# Shaping a minibinder against an ACT domain-containing protein

The target, an ACT domain-containing protein from Bacillota: MQIQQLSIFVENKSGRLAEITEVLAAARIDIRAISVADTSDFGILRLIVNKPDEAVAALKKAGLTVSLTNVIAMGIDDVPGAFSKAMRILADIGIDVEYMYAFISRKSGKAYVILRVKDSKKAVNALSSNGIQILTAEEFYGM

The starting minibinder, 73 residues long: GKSKIEKIIELAVKVKFRGIIVFPVRNEEDLKKIKELYEKSKGNFVVAAVFEDLSDEEKDKYLDKFLKILKSL

Computed backbone of the complex, before any changes:
């Protein structure tokens, strides 16, 4: 239902990415998103996959430290202030955005933002009640 | 040597990855680098930006610039 993101603790992100993709491929798990934003001495590799629970099991069996977090995928209307409106809605109910990433869907050409917040259910309710498009996991994987 | 970002793009092209790859944006130079790497990748994957160490105003500004760059691709 909700989109779940894998967080994988890695020592050397470049060598570990290939290894992780091989583990997931062997388990027939498709990677939908990869974040390179956490590259430092140690990093957290963030992935969104089509079968998150199975991915956690496969990665743990391979000796990796991995966890799941919920993320929100919201549509951004092509009008001035659409993103700022969403951020104001969240701020007004006390929700901090820990991080976000933005992209444009190939199929629709529409802009989307992935948000990480601690209280995903509260955020989804507030955003959707204000007419902001929130993607289901199925819709996100189908893009 | 090759940056970690360049290595990830090379792997993504080699395996014909069609998903989303997220790159950090901290300044205008990061936007230019992402555009260059995306153009070299021949657009096989979707490019996303994460905005690090930026104020809410800067995030809004760079989000707008990023989306304009992607719409031009």
């Amino acid at each position: 239902m909700q989109i779940q993101q894998l967080s994988i603790f890695v020592e050397n992100k470049s060598g570990r990415l290939a290894e992780i993709t091989e583990v997931l491929a062997a388990a027939r798990i498709d990677i939908r998103a990869i974040s390179v934003a956490d590259t430092s001495d140690f990093g957290i590799l963030r992935l969104i996959v089509n079968k998150p629970d199975e991915a956690v099991a496969a990665l743990k069996k391979a000796g990796l430290t991995v966890s799941l977090t919920n993320v929100i995928a919201m549509g951004i209307d092509d009008v001035p202030g659409a993103f700022s409106k969403a951020m104001r809605i969240l701020a007004d109910i006390g929700i901090d955005v820990e991080y976000m990433y933005a992209f444009i869907s190939r199929k629709s050409g529409k802009a989307y933002v992935i948000l990480r917040v601690k209280d995903s259910k509260k955020a989804v309710n507030a955003l959707s009640s204000n007419g902001i498009q929130i993607l289901t996991a199925e819709e996100f994987y189908g893009m | 040597g090759k940056s970690k970002i360049e290595k990830i793009i090379e792997l993504a092209v080699k395996v014909k990855f069609r998903g989303i790859i997220v790159f950090p944006v901290r300044n205008e130079e990061d936007l230019k680098k992402i555009k260059e790497l995306y153009e070299k990748s021949k657009g096989n994957f979707v490019v996303a930006a994460v905005f690090e160490d930026l104020s809410d105003e800067e995030k809004d500004k760079y989000l707008d610039k990023f989306l304009k760059i992607l719409k031009s691709l």

The site spanned two target strands, Arg32 to Val36 and Met100 to Ile104, which formed backbone hydrogen bonds with the binder's first and second strands, respectively. The binder's first helix lay against target Leu17, while its third helix reached target Phe83, Ser84 and Ile104.

All structures were computed, and each effect came from comparing predicted interfaces rather than from measurement. Each design was made from the best one so far, called the parent, and its mutations were carried forward only if predicted binding improved.

## The binder's helices and second strand

With p.Lys7Glu and p.Phe66Tyr, the new design was predicted to outperform the starting binder, and it became the parent. Position 7, in the first helix, made no steady target contact with either side chain. In the third helix, Tyr66 kept phenylalanine's packing against target Ala102, adding a hydrogen bond to that residue's backbone and contact with target Phe103. The added hydroxyl offered a plausible explanation, although the two mutations were not separated.

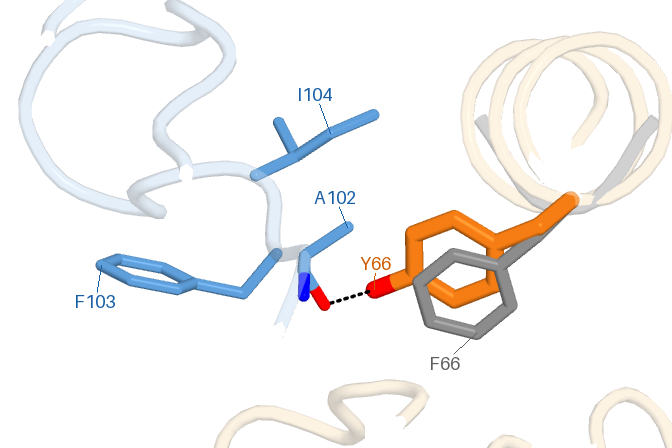
The p.Phe66Tyr mutation beside target Ala102, Phe103 and Ile104, with the old side chain gray, the new one orange and target residues blue. These views use one predicted model apiece and draw its polar contacts as dashes; only those that persist from model to model count as bonds in the text.

In the p.Val50Ala design, predicted recognition of the target improved over the parent, and the mutation was kept. Valine in the second strand had rested against target Tyr101, whereas alanine only grazed target Met100 and Tyr101. Binder Phe51 also lost a backbone hydrogen bond to target Met100, so the contacts did not readily explain the gain. A smaller side chain may have eased crowding.

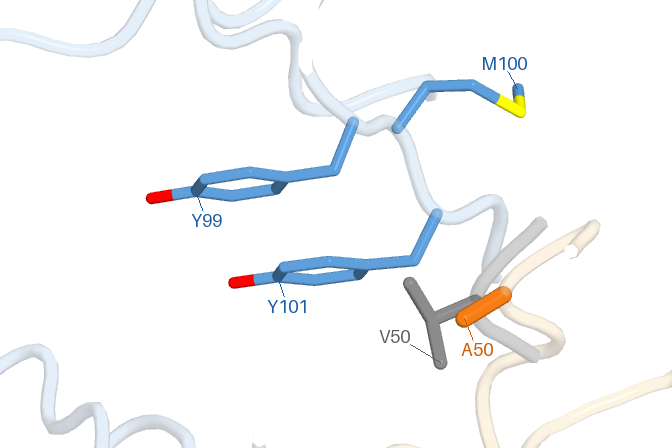
The p.Val50Ala mutation with target Tyr99, Met100 and Tyr101.

The design carrying p.Lys4Leu and p.Leu70Ile was set against the parent, and its computed binding was superior, so both mutations were retained. These helical positions kept their partners, target Val36 and Ile104 respectively. Elsewhere, binder Lys59 gained contact with target Phe83, and binder Tyr66 lost its hydrogen bond. Either new side chain may have fitted its nonpolar partner better.

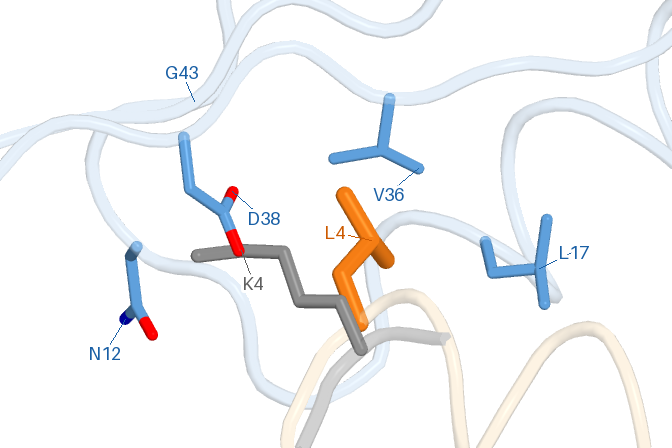
The p.Lys4Leu mutation near target Leu17, Val36 and Asp38.

For p.Phe17Ile with p.Ala50Val, binding was expected to be far weaker than the parent's. The binder's Phe17 had reached from a loop to target Ile31 and Ile34, but isoleucine made no lasting contact. Val50 again met target Tyr101, reversing an earlier favorable mutation. Both changes probably contributed.

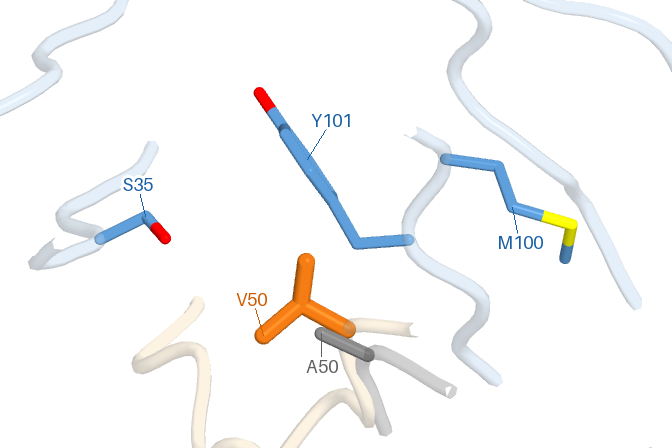
The p.Ala50Val mutation with target Ser35, Met100 and Tyr101.

## Around target Phe83 and Phe103

When p.Ala50Gln and p.Asp60Ala were introduced, predicted affinity fell sharply. Gln50 lost even alanine's light contacts. In the third helix, Ala60 exchanged aspartate's hydrogen bond to target Ser84 for packing against target Phe83 and Met87. The whole binder shifted, and the loss could not be assigned to either mutation alone.

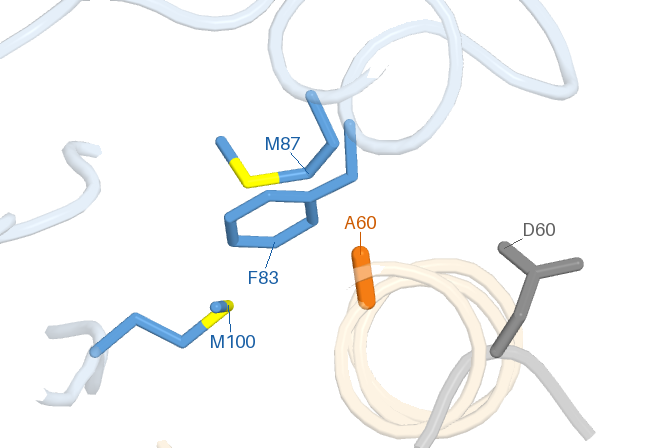
The p.Asp60Ala mutation near target Phe83, Met87 and Met100, with the old binder laid onto the new pose.

Against a design with p.Glu7Tyr and p.Ile20Trp, the parent was predicted to be much the better binder. Tyr7 lay against target Lys13 and Ser14, where glutamate had only skimmed the surface. In the first strand, Trp20 preserved isoleucine's backbone bonds and its contacts with target Ala33, Phe103 and Phe140, adding packing against target Arg32 and Met143. However, binder Ala48 parted from target Tyr101, suggesting that the extra bulk disturbed the neighboring fit.

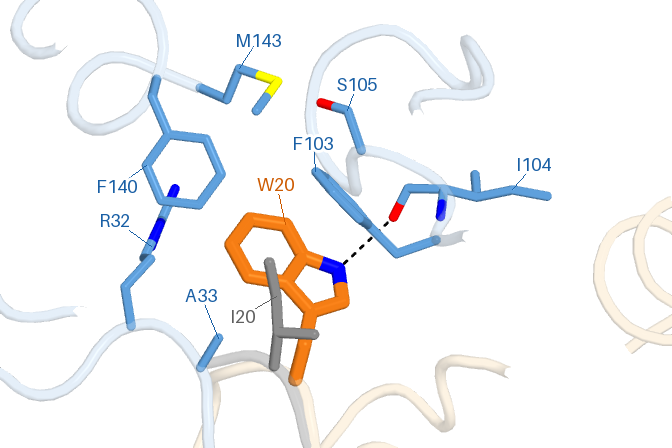
The p.Ile20Trp mutation among target Arg32, Ala33, Phe103, Phe140 and Met143.

In the design combining p.Ile20Glu and p.Asp60Trp, modelled recognition was far poorer than in the parent. Glu20 formed a salt bridge with target Arg32 but gave up target Ala33 and Phe140. Trp60 replaced a hydrogen bond with packing against target Phe83 and Ser84. Placing a charge in the largely nonpolar surroundings of position 20 may have been costly, as may losing the polar interaction at 60.

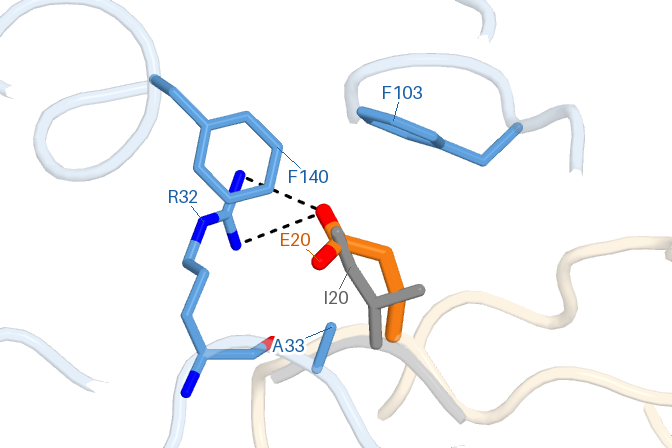
The p.Ile20Glu mutation with target Arg32, Ala33, Phe103 and Phe140.

When p.Asp56Ile was compared with the parent, computed binding was about the same, and the mutation was not kept. Aspartate in the third helix had brushed target Phe83 and Met87, while isoleucine settled against target Ser84 and Met87. Binder Asp60 lost its hydrogen bond to target Ser84, perhaps offsetting the new packing.

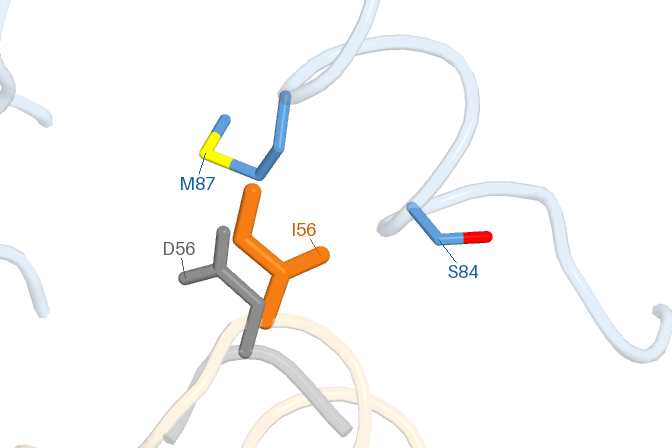
The p.Asp56Ile mutation beside target Ser84 and Met87.

## The binder's strands and their surroundings

For p.Ala48Leu, binding was expected to be much weaker than the parent's. Alanine's methyl group had fitted against target Tyr101 and Phe103 from the second strand. With leucine, the binder could not be placed reliably, which suggested too little room beside those rings.

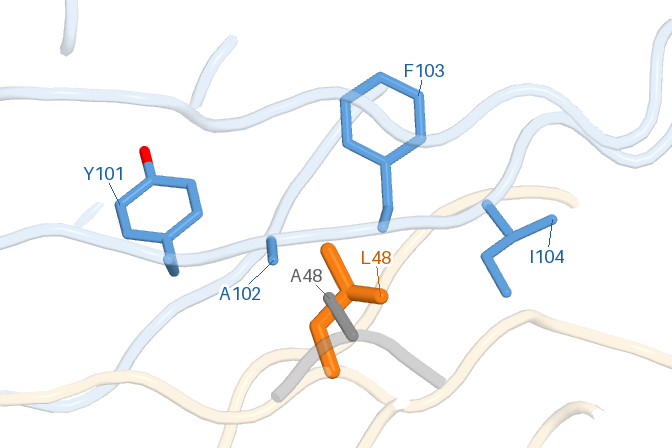
The p.Ala48Leu mutation with target Tyr101 through Ile104.

When p.Phe51Trp entered the same strand, predicted affinity dropped steeply. Phenylalanine had contacted target Met100, and tryptophan extended to target Tyr101 and Ala102 as well. Binder Ala48 meanwhile lost target Tyr101, so the larger ring may have made its contacts at the expense of the strand's close fit.

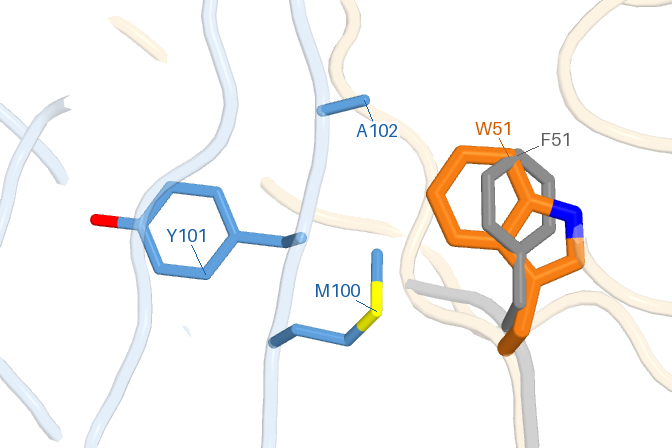
The p.Phe51Trp mutation beside target Met100, Tyr101 and Ala102.

After p.Gly19Ile, the parent remained by far the better predicted binder. The loop glycine had made only glancing contacts, whereas isoleucine pressed against target Ile31 and Ile34. Binder Phe17 lost those same two partners. The new side chain apparently competed with the aromatic ring for one hydrophobic patch.

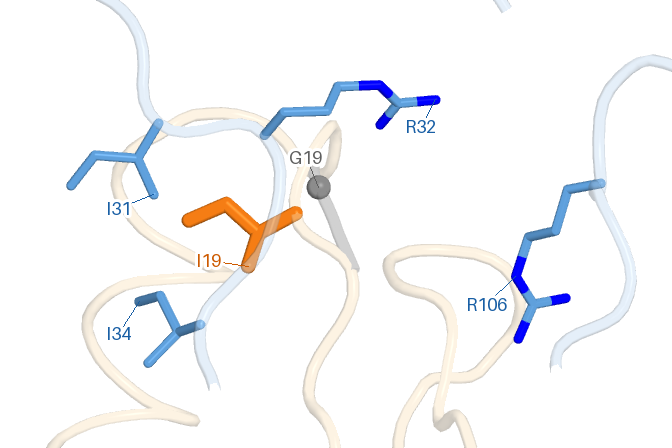
The p.Gly19Ile mutation near target Ile31, Arg32, Ile34 and Arg106.

With p.Glu7Lys and p.Lys59Thr, computed recognition was much poorer than in the parent. Position 7 lost its faint contacts with target Lys13 and Leu17, position 59 lost target Phe83, and binder Arg18 lost its backbone hydrogen bond to target Arg106. Threonine may have been too short to replace lysine's long hydrocarbon stem, though the charge reversal at 7 could also have mattered.

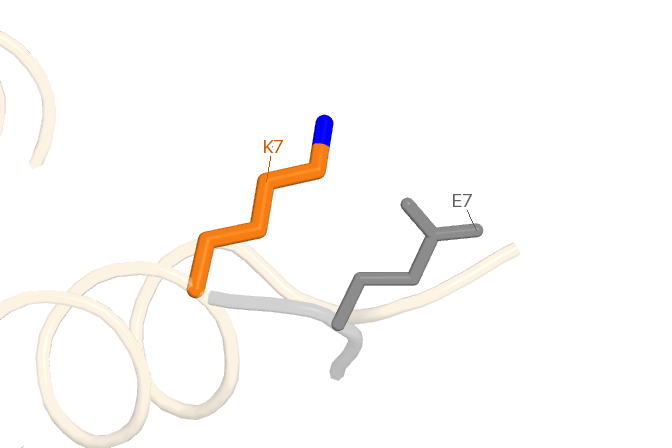
The p.Glu7Lys mutation, with the old binder laid onto the new pose and no target residue close enough to draw.

Set against the parent, p.Ala49Leu gave inferior predicted binding. This second-strand position kept its backbone hydrogen bond with target Ala102. However, binder Tyr66 moved from target Ala102 to Ile104, and binder Ala48 lost target Tyr101. Leucine seemed to rearrange its neighbors without adding a contact of its own.

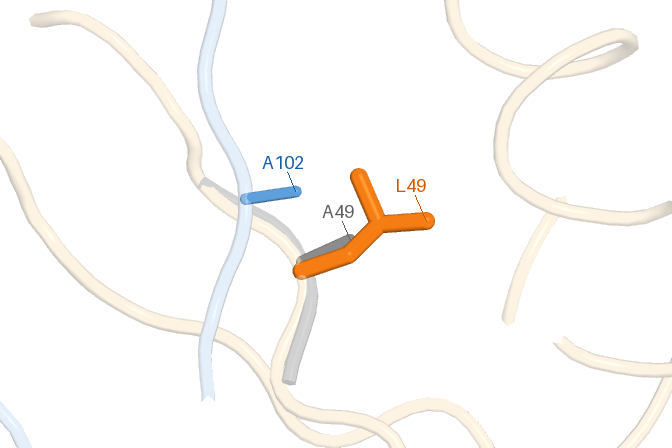
The p.Ala49Leu mutation beside target Ala102.

For p.Ile20Lys with p.Ala48Gly, binding was expected to be weaker than the parent's. Lys20 retained isoleucine's contacts and reached target Met143, but brought a charge to a nonpolar patch. Gly48 lost target Tyr101 and only grazed target Ala102 and Phe103. Either the charge or the missing methyl group could have been responsible.

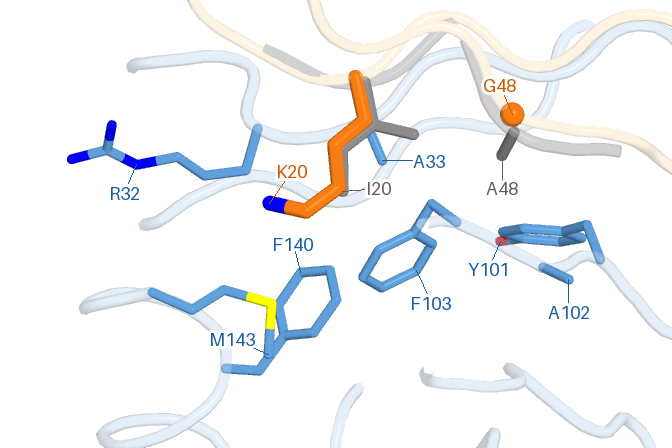
The p.Ile20Lys and p.Ala48Gly mutations among target Ala33, Tyr101, Phe103, Phe140 and Met143.

## Around target Ile31, Ala102 and Arg106

When p.Phe17Val was put into the binder, predicted affinity fell greatly. Valine lost the ring's contacts with target Ile31 and Ile34, and neighboring binder Arg18 lost its hydrogen bond to target Arg106. Like isoleucine earlier, this short, branched side chain seemed unable to span the gap.

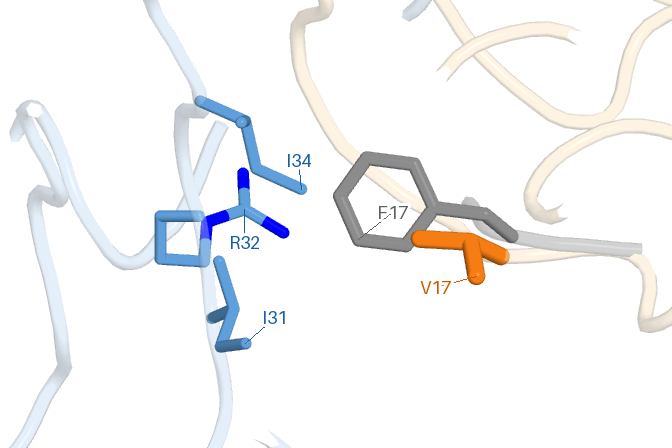
The p.Phe17Val mutation with target Ile31, Arg32 and Ile34.

The pair p.Arg18Asp and p.Ala48Ile left the parent much the better binder in the predictions. Aspartate removed a positive charge near target Arg106, but no dependable arrangement of the complex emerged, so new contacts could not be read. The resemblance to the Leu48 design pointed to crowding against target Tyr101 and Phe103, without excluding an effect of Asp18.

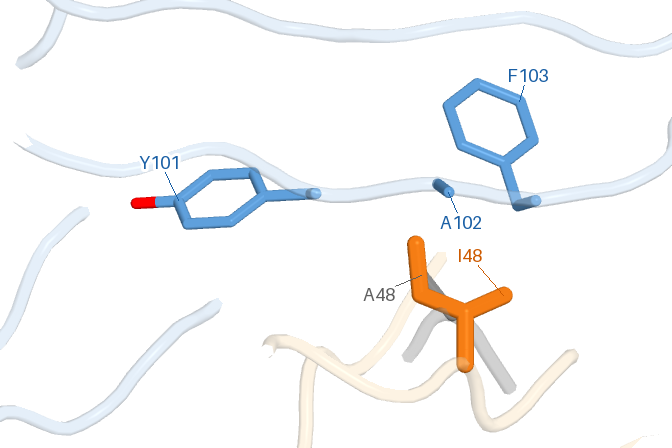
The p.Ala48Ile mutation beside target Tyr101, Ala102 and Phe103.

In the design with p.Ile20Thr and p.Val46Glu, modelled recognition was far poorer than in the parent. Thr20 gained a hydrogen bond to target Arg32 but lost target Phe103 and Phe140. In the second strand, Glu46 kept valine's contact with target Arg106 and added a salt bridge to it. The new polar interactions apparently did not repay the lost hydrophobic packing, although neither mutation was tested alone.

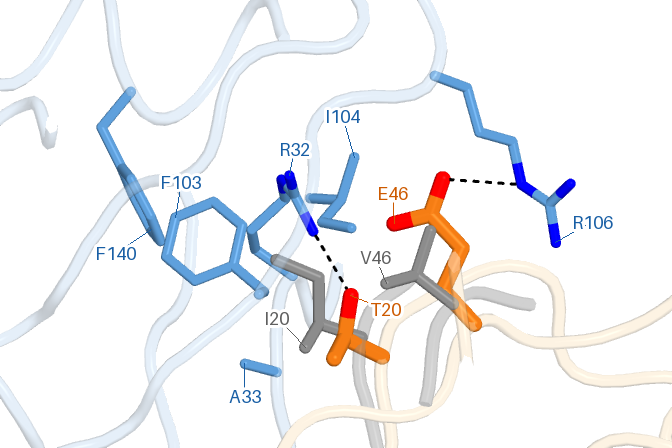
The p.Ile20Thr and p.Val46Glu mutations near target Arg32, Phe103, Arg106 and Phe140.

The combination of p.Ala49Thr and p.Ile70Met was compared with the parent, and its computed binding was inferior. Thr49 kept the backbone bond to target Ala102, and Met70 still touched target Ile104. Only binder Ala48's contact with target Tyr101 disappeared, leaving the decline largely unexplained.

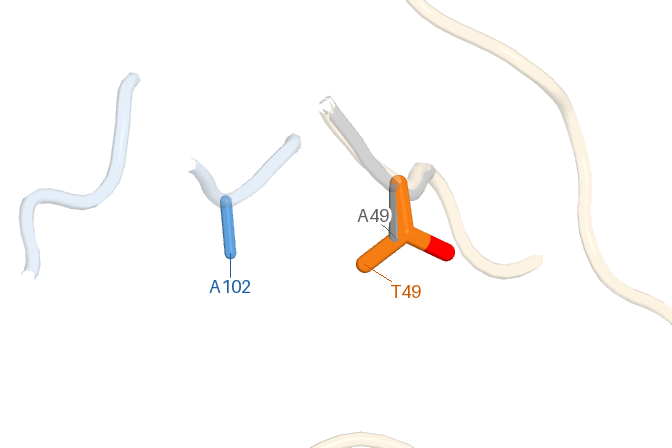
The p.Ala49Thr mutation beside target Ala102.

For p.Glu7Tyr with p.Phe17Met, binding was expected to be far weaker than the parent's. Tyr7 made firmer contact with target Leu17 than glutamate had. Binder Met17 held target Ile34 but lost Ile31, and binder Arg18 again lost its hydrogen bond. A flexible chain may have replaced the ring poorly, though Tyr7 could have shared the cost.

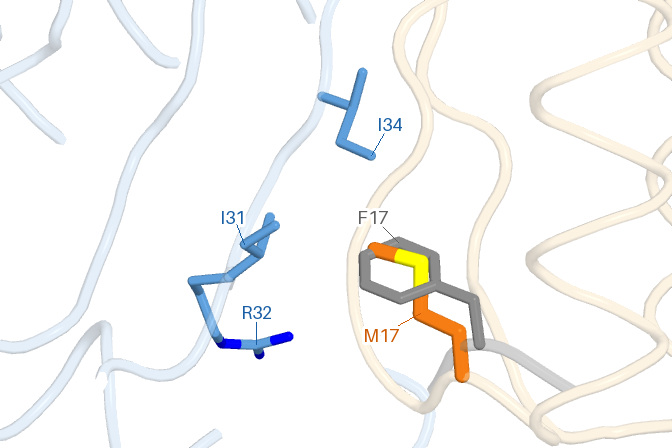
The p.Phe17Met mutation with target Ile31, Arg32 and Ile34.

## The whole interface

The best design carried p.Lys4Leu, p.Lys7Glu, p.Val50Ala, p.Phe66Tyr and p.Leu70Ile. Its interface was modelled with confidence, and it was predicted to bind far better than the starting design.

Its sequence: GKSLIEEIIELAVKVKFRGIIVFPVRNEEDLKKIKELYEKSKGNFVVAAAFEDLSDEEKDKYLDKYLKIIKSL

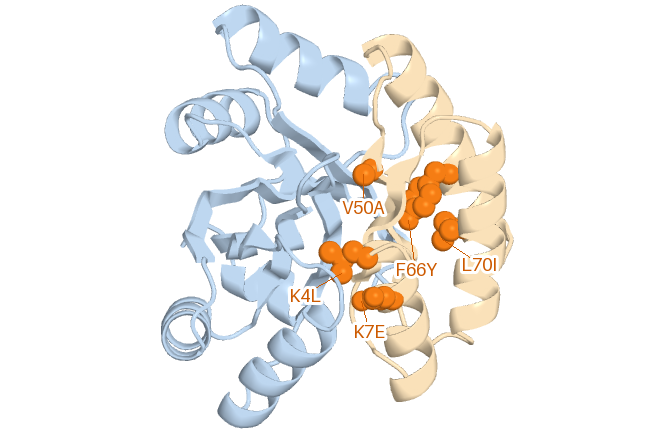
The final complex, with the target pale blue, the binder pale orange and side chains that differ from the start shown as orange spheres.

The predictions favored a binder whose two strands made backbone hydrogen bonds to target Arg32, Ile34 and Ala102, supported by closely fitted nonpolar side chains. Binder position 17 did best with an aromatic ring reaching target Ile31 and Ile34, with glycine at 19 leaving it room. Position 20 appeared to suit isoleucine against target Ala33, Phe103 and Phe140, although its replacements always came with another mutation. The second strand fared best with alanines at 48, 49 and 50, followed by phenylalanine against target Met100.

In the favored helices, binder Leu4 met target Val36, Tyr66 met target Ala102 and Phe103, and Ile70 met target Ile104. Binder Lys59 and Asp60 engaged target Phe83 and Ser84. The individual contributions of these residues were not isolated.

The predictions argued against enlarging the second strand's side chains, crowding or shortening binder Phe17, and probably against making position 20 polar or bulky. Extra contacts and salt bridges were poor guides to predicted binding when they came with the loss of existing packing.